# Reviewing a nanobody against a pyridoxamine 5'-phosphate oxidase family protein

The target was a pyridoxamine 5'-phosphate oxidase family protein from Syntrophomonadaceae. Its site posed a problem of mixed chemistry: nonpolar side chains and glycines lay among charged and amide groups, across helices, strands and loops. A binder had to cover the greasy parts without burying polar groups that lacked partners. All structures and binding effects here were computed, and experiments could show otherwise.

Target sequence: MDEILKILRDNGVFFVATTDGNAGRVRPFGFAEIYDGRLFFFTGKDKEVYQQLIARPDCEICSCSPTGQWLRVRGRAVFDESREIKKKIFASMPNLLNLYKQGEDDPRGAAFYLENPEAVLMDMQGNFRKFDI

Starting nanobody (VHH, 122 residues): QVQLQESGGGLVQAGGSLRLSCAKSGRAFITFIFGWFRQAPGKEREFVAAIGVYSGITNYADSVKGRFTILRDKGMNTAYLQMNSLEPEDTAVYYCAARVIDLERERLRLFWGQGTQVTVSS

Modelled complex:
Amino acid sequence: MDEILKILRDNGVFFVATTDGNAGRVRPFGFAEIYDGRLFFFTGKDKEVYQQLIARPDCEICSCSPTGQWLRVRGRAVFDESREIKKKIFASMPNLLNLYKQGEDDPRGAAFYLENPEAVLMDMQGNFRKFDI
Amino acid sequence: QVQLQESGGGLVQAGGSLRLSCAKSGRAFITFIFGWFRQAPGKEREFVAAIGVYSGITNYADSVKGRFTILRDKGMNTAYLQMNSLEPEDTAVYYCAARVIDLERERLRLFWGQGTQVTVSS
């Protein structure tokens, strides 16, 4: 889990793929953190990604390093309405207050983690690593 | 919005050194790349250097490789360009650039500073 977080942070941006009916959708994310042994992400209930994950929680995250290593993390999104988790997220990334001005009390904030996560890392030499989660 | 403010420009003699700074302000955006570009009079803006904010991986234009060093603050708000062995051909307006994640619009954005003049005399 900590190695996955380090890879996501070092790459600085990662992409979340979701479904929208019969179509695939993808957008950039930049926040990930471990709380209570779970890898958390953050979005808003006003975003299309939220509606898509509510309708179909299966998703996949992809990140690629400049050296051609690429990480994929798949799982099912589970939204956590805990005020305590949101408080930790806003403490970790205060810049979110510019969008969600009420912080942990903003009704638009949507924190989620991946249930049953599977992570794999590949490099340019064809090496393949599966992470035990 | 993101605002970038360059500083540290000025007049320097050939062979000298100069350090530029770029301060990022604004909220709700995650910076993942800082870059420096320059524009000499009558020429197009050209790439100088870039750094991945988290990875520290750097890229340089061939014309500055070995002479210039791009650095960043781990706080993700400031980038630097250390310029050594300056030549008159390095005379230009130097622009800071930032690649950011726009959380509100769910897209990547590119922002520019207003630029700082570097003049290298013979």
């Amino acid at each position: 889990m900590d190695e996955i977080l380090k890879i996501l942070r070092d790459n600085g941006v990662f992409f979340v793929a979701t479904t929208d009916g019969n179509a695939g959708r993808v957008r950039p994310f930049g926040f990930a953190e471990i709380y209570d042994g779970r890898l958390f992400f953050f979005t808003g209930k006003d975003k299309e990604v939220y509606q898509q994950l509510i309708a179909r929680p299966d998703c996949e995250i992809c990140s690629c390093s400049p050296t051609g290593q690429w990480l994929r993390v798949r799982g099912r999104a589970v939204f956590d309405e805990s005020r305590e988790i949101k408080k930790k997220i806003f403490a970790s990334m205060p810049n979110l207050l510019n969008l969600y001005k009420q912080g942990e009390d903003d009704p638009r904030g949507a924190a989620f983690y991946l249930e049953n996560p599977e992570a794999v890392l590949m490099d340019m030499q064809g090496n393949f690593r599966k992470f035990d989660i | 919005q993101v605002q970038l403010q360059e500083s540290g420009g000025g007049l320097v003699q050939a062979g000298g050194s100069l350090r530029l700074s770029c301060a990022k302000s604004g909220r709700a955006f995650i910076t993942f790349i800082f870059g420096w570009f320059r524009q000499a009079p009558g020429k197009e803006r050209e790439f100088v250097a870039a750094i991945g904010v988290y990875s520290g991986i750097t890229n340089y234009a061939d014309s500055v490789k070995g002479r210039f060093t791009i650095l960043r603050d781990k706080g993700m708000n400031t980038a630097y360009l250390q310029m050594n062995s300056l030549e008159p051909e390095d005379t230009a307006v130097y622009y800071c650039a930032a690649r950011v994640i726009d959380l509100e619009r769910e897209r990547l954005r590119l922002f520019w500073g207003q630029g700082t003049q570097v003049t290298v005399s013979s």

Numbering runs sequentially along each chain and follows no antibody scheme. Each variant was built on the working design, the best one up to that point, and compared with it.

## 1. R107K

The binder's Arg107, in CDR3, only grazed the target's Pro28. For this binder, R107K was predicted to be binding-neutral. Lysine kept both the positive charge and the marginal contact, suggesting that the guanidinium group contributed little. The working design was unchanged.

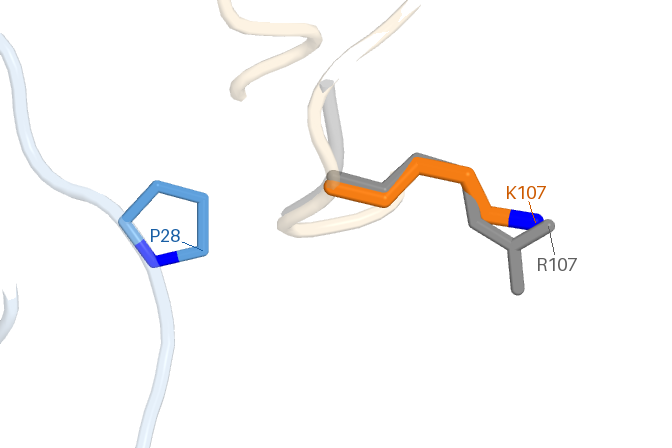
R107K beside the target's Pro28, with the old side chain gray, the new one orange and target residues blue. These views use one predicted model apiece and draw its polar contacts as dashes; the text follows the consensus of the predictions, so the two can differ.

## 2. I30P and S55H

In CDR1, Ile30 lay against the target's Gly30 and Met93; in CDR2, Ser55 made a backbone-to-backbone hydrogen bond with the target's Asp10. With proline and histidine in their places, the prediction was of a probably worse binder. No reliable pose emerged. Proline could have distorted CDR1, or histidine crowded a close backbone approach, but their effects could not be separated. Neither was kept.

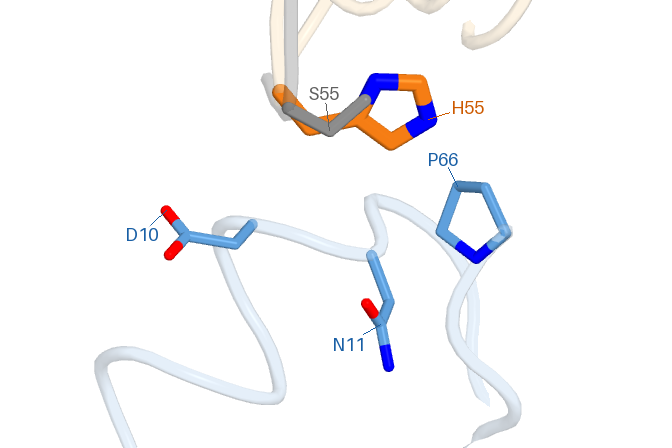
S55H with the target's Asp10, Asn11 and Pro66.

## 3. Y54L and L108Y

Tyr54 in CDR2 covered the target's Arg9, Asp10 and Gly12, while Leu108 in CDR3 rested on the target's Pro28. The variant's predicted affinity decreased sharply, and its placement became uncertain. One mutation removed hydrogen-bonding capacity beside a polar patch and the other enlarged a nonpolar contact residue. Either might have been costly, and both were discarded.

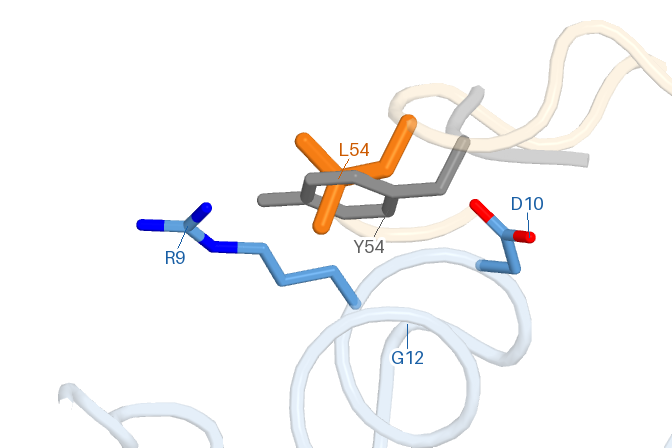
Y54L with the target's Arg9, Asp10 and Gly12.

## 4. I30V and E106W

These mutations shortened Ile30, which touched the target's Gly30 and Met93, and replaced CDR3's Glu106, which lay against the target's Arg27 and Lys47. The modelled complex bound far less tightly than that of the working design and had no dependable geometry. A bulky, neutral indole plausibly suited two basic neighbours poorly, although lost packing at position 30 may also have mattered. The pair was dropped.

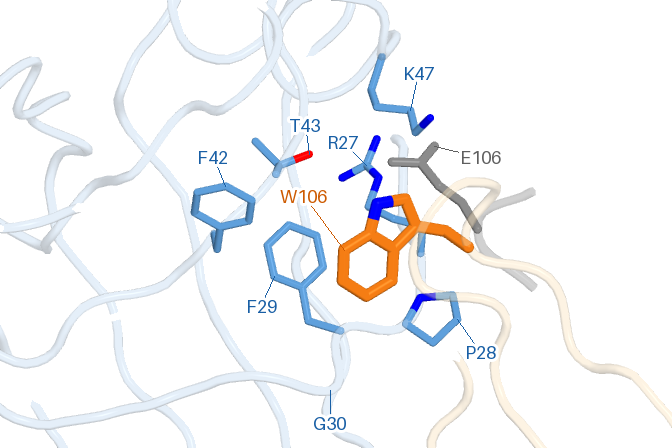
E106W near the target's Arg27, Pro28 and Lys47.

## 5. F32V and I101V

Phe32 in CDR1 contacted the target's Gly12 and Val13, and Ile101 in CDR3 contacted its Val13 and Pro28. Set against the working design, the double valine variant came out behind in predicted affinity. Its contacts could not be assigned with confidence. Shrinking two side chains around the target's Val13 may have left that patch poorly covered, and both original residues stayed.

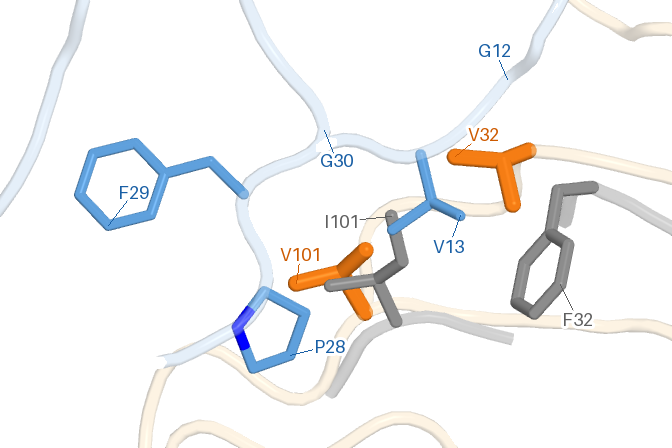
I101V and F32V around the target's Gly12, Val13 and Pro28.

## 6. S55Y

This variant changed only Ser55, whose backbone bonded to that of the target's Asp10. By the prediction, S55Y may well bind less tightly than the working design, and it was not retained. No trustworthy pose was found. Tyrosine has the same backbone groups as serine, so the likelier problem was fitting a ring so near the target, a reading consistent with the earlier histidine variant.

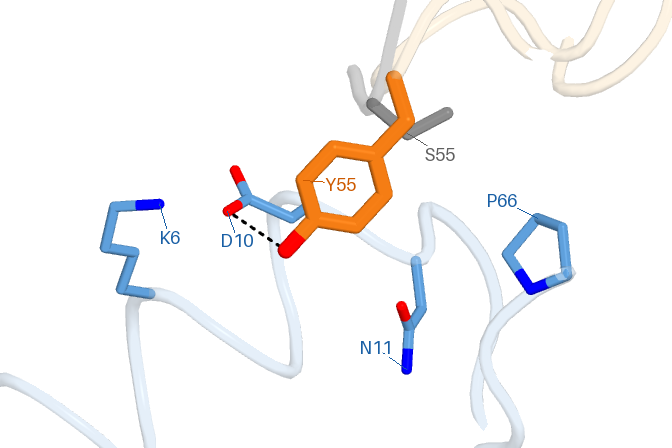
S55Y with the target's Lys6, Asp10, Asn11 and Pro66.

## 7. Y54R and R107P

Arginine replaced Tyr54, which lay over the target's Arg9, Asp10 and Gly12, and proline replaced Arg107, which brushed its Pro28. Together they were predicted to hinder binding severely, leaving no clear binding mode. The new arginine might have been repelled by the target's Arg9, or proline might have bent CDR3 out of shape. Neither was tested alone or carried forward.

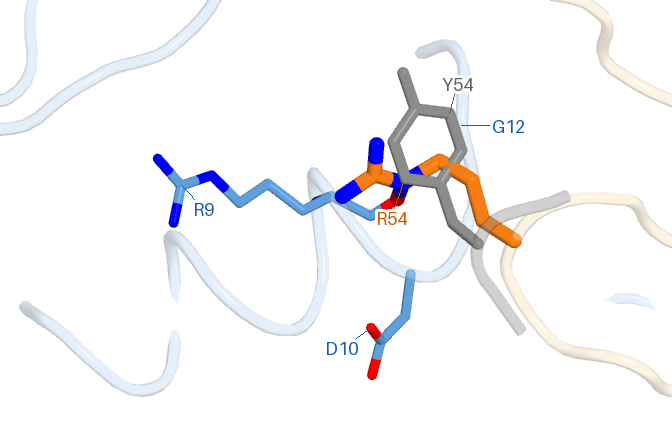
Y54R with the target's Arg9, Asp10 and Gly12.

## 8. L108Y

Here the mutation of Leu108, the binder residue resting on the target's Pro28, appeared alone. The computed verdict was probably a much worse binder, with no settled pose. Tyrosine's longer, rigid ring and hydroxyl likely did not fit the nonpolar space that leucine occupied. This mutation was enough to account for the result of variant 3, leaving the effect of Y54L unknown. Leucine stayed.

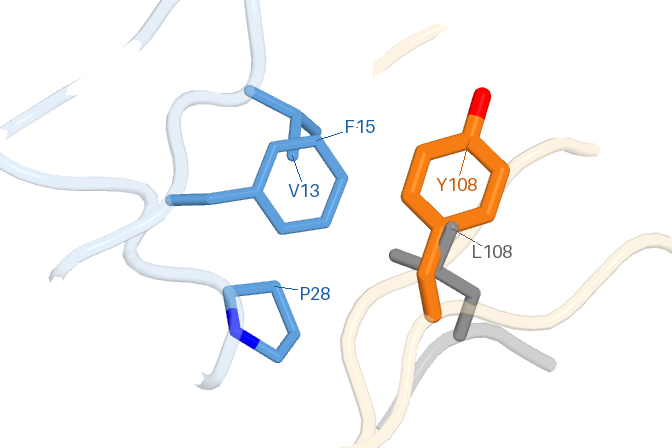
L108Y with the target's Val13, Phe15 and Pro28.

## 9. G26S and E106R

Gly26 in CDR1 made only fleeting contact with the target's Asn98, whereas Glu106 sat against its Arg27 and Lys47. The variant's computed affinity fell steeply, and it could not be placed reliably. Putting a positive charge beside two basic residues was the more obvious suspect, though serine could also have restricted CDR1's backbone. Both mutations were set aside.

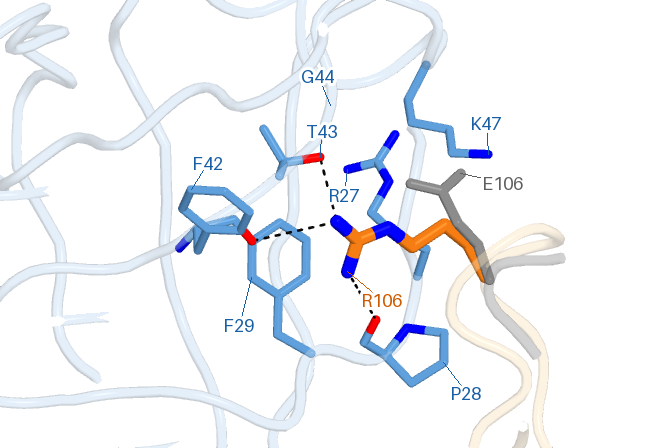
E106R near the target's Arg27, Pro28 and Lys47.

## 10. I57F and E106D

Ile57 in CDR2 touched the target's Pro66, and Glu106 lay against its Arg27 and Lys47. With phenylalanine and aspartate substituted, the complex was predicted to bind more tightly, and this variant became the working design.

Phe57 still met the target's Pro66. Asp106 kept both basic neighbours and added a salt bridge to Lys47, while the backbone hydrogen bond to that lysine passed from the binder's Glu104 to its Leu103. The shorter acid may have positioned its charge better, and aromatic rings often stack well on proline, but the gain belonged to the pair.

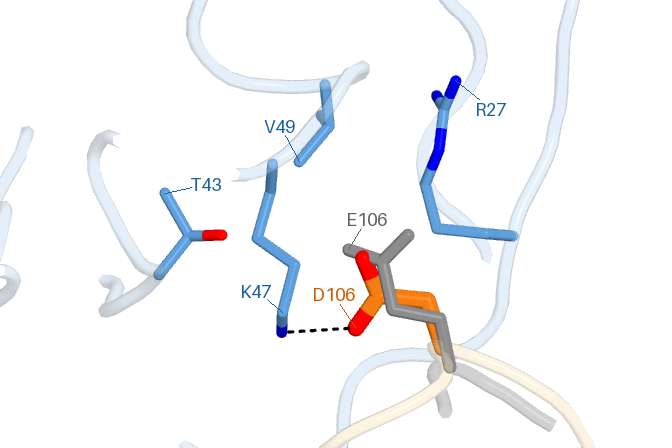
E106D with the target's Arg27, Thr43, Lys47 and Val49.

## 11. D106F

Phenylalanine replaced Asp106, which touched the target's Arg27 and formed the salt bridge with its Lys47. In predicted affinity, the variant came out far behind the working design, and no credible pose remained. This single mutation showed that the position mattered. Together with the tryptophan and arginine variants, it suggested a need for a compact acid, although charge and size had changed together. Aspartate was retained.

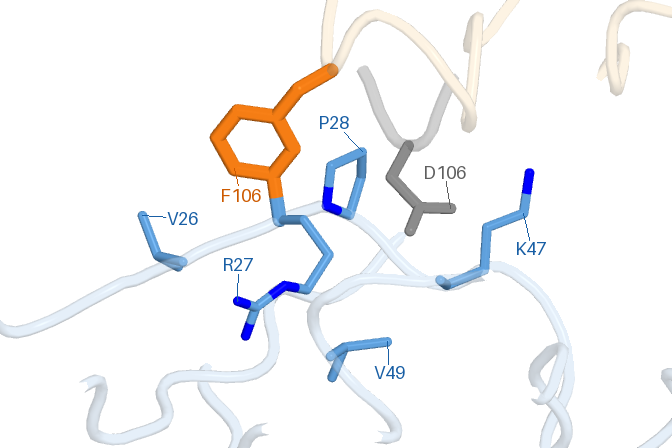
D106F near the target's Arg27, Lys47 and Val49.

## 12. F32Y and Y54N

Phe32 lay on the target's Gly12 and Val13, and Tyr54 at this stage touched its Asp10 and Gly12. The modelling indicated that this variant may well bind more tightly, so it became the working design.

Tyr32 preserved the ring's contacts, with no evident partner for its hydroxyl. Asn54 exchanged tyrosine's packing for a hydrogen bond to the backbone of the target's Arg9. A short amide could plausibly reach that backbone in a way the leucine and arginine tried earlier could not, but neither mutation's contribution was isolated.

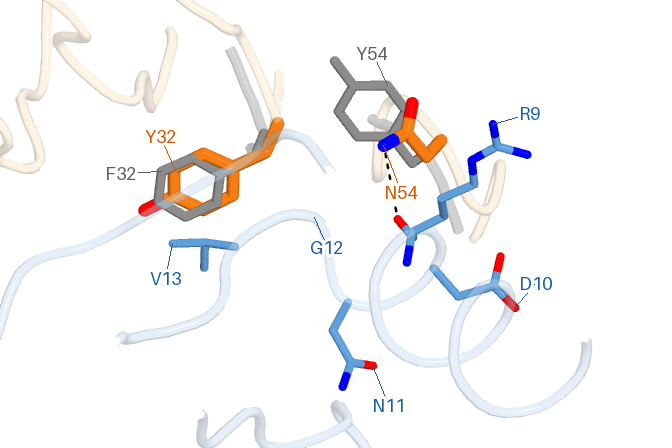
F32Y and Y54N along the target's Arg9, Asp10, Gly12 and Val13.

## 13. R107Y

Arg107 was still only skimming the target's Pro28 when tyrosine replaced it. For this binder, R107Y was expected to leave binding about the same. Tyrosine made equally little contact. As with lysine, the side chain seemed peripheral, while the proline variant left open whether the backbone was more sensitive. Arginine stayed in the working design.

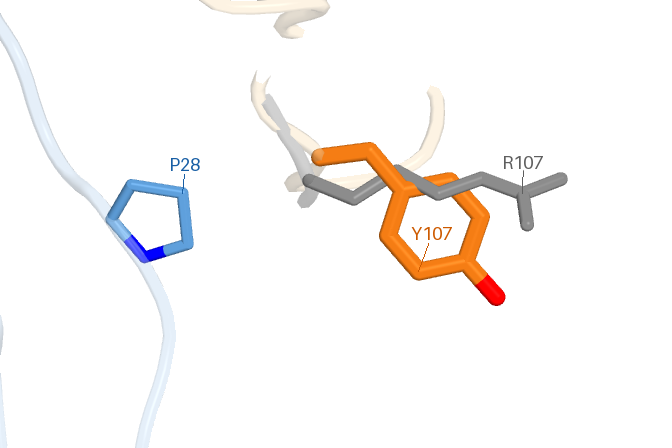
R107Y beside the target's Pro28.

## 14. G52W

Gly52 in CDR2 had no persistent contact with the target. With tryptophan there, the prediction was of a probably better binder, and G52W joined the working design.

Trp52 packed against the target's Pro66, and the binder's Phe57 gained a contact with its Thr67. The indole apparently filled vacant space and may have steadied the neighbouring ring. As the only mutation in this variant, it could take the credit.

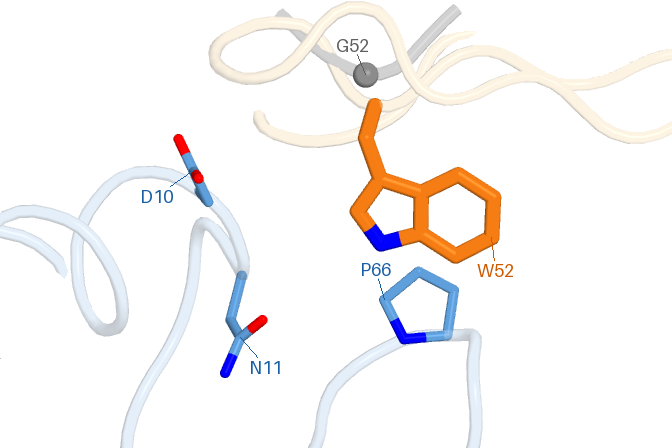
G52W with the target's Asp10, Asn11 and Pro66.

## 15. F57M and I101D

Phe57 now covered the target's Pro66 and Thr67, while Ile101 sat on its Val13. With methionine and aspartate in these positions, predicted affinity decreased greatly and the pose became unreliable. Burying a carboxylate against valine was probably costly, and flexible methionine may have replaced the ring poorly. The two effects were not separated, and neither mutation was kept.

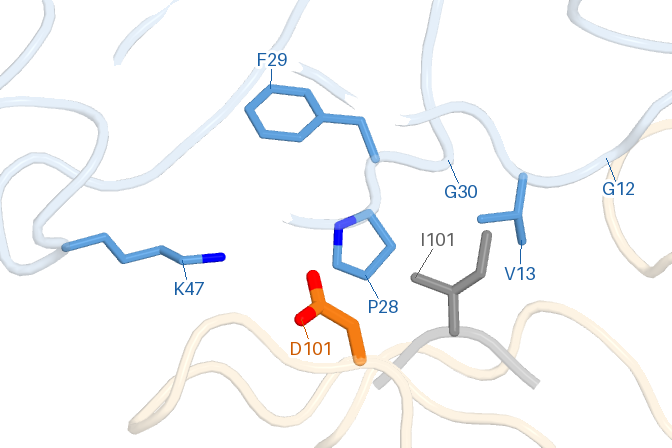
I101D near the target's Gly12, Val13 and Pro28.

## What the predictions favor at this site

The best design overall was variant 14, carrying F32Y, G52W, Y54N, I57F and E106D. It had a confidently modelled interface and was predicted to bind far better than the starting nanobody.

Final sequence: QVQLQESGGGLVQAGGSLRLSCAKSGRAFITYIFGWFRQAPGKEREFVAAIWVNSGFTNYADSVKGRFTILRDKGMNTAYLQMNSLEPEDTAVYYCAARVIDLERDRLRLFWGQGTQVTVSS

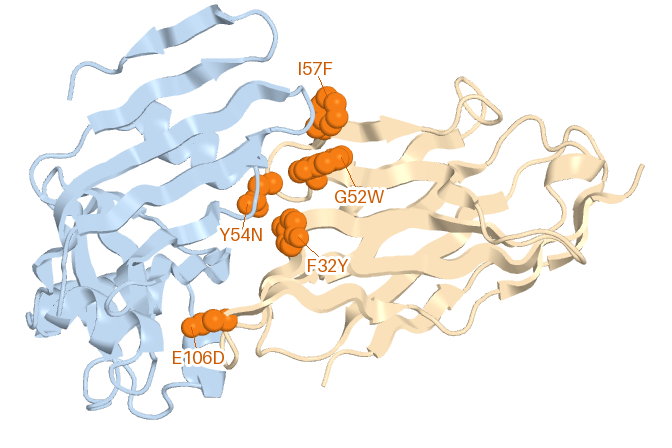
The whole final complex, with the target pale blue, the binder pale orange and side chains that differ from the start shown as orange spheres.

The predictions favored a short acid at binder position 106, facing the target's Arg27 and Lys47, and aromatic rings at 52 and 57 over its Pro66 and Thr67. Beside the target's Arg9 and Asp10, they favored small polar residues, Asn54 and Ser55. The support for Phe57, Asn54 and Tyr32 came only from paired mutations.

Nonpolar packing carried much of the rest. The binder's Tyr32 and Ile101 covered the target's Val13, Ile30 met its Gly30 and Met93, and Leu108 fitted against its Phe15 and Pro28. Backbone hydrogen bonds linked the binder's Arg27 to the target's Asn98 and the binder's Leu103 to the target's Lys47. Position 107 accepted arginine, lysine or tyrosine with little predicted difference.

The clearest things to avoid were large aromatic replacements at binder positions 55, 106 and 108, each disfavored in a single mutation. Paired mutations argued more tentatively against positive charge at 54 or 106, an acid at 101, smaller side chains at 30, 32 or 101, and proline at 30 or 107.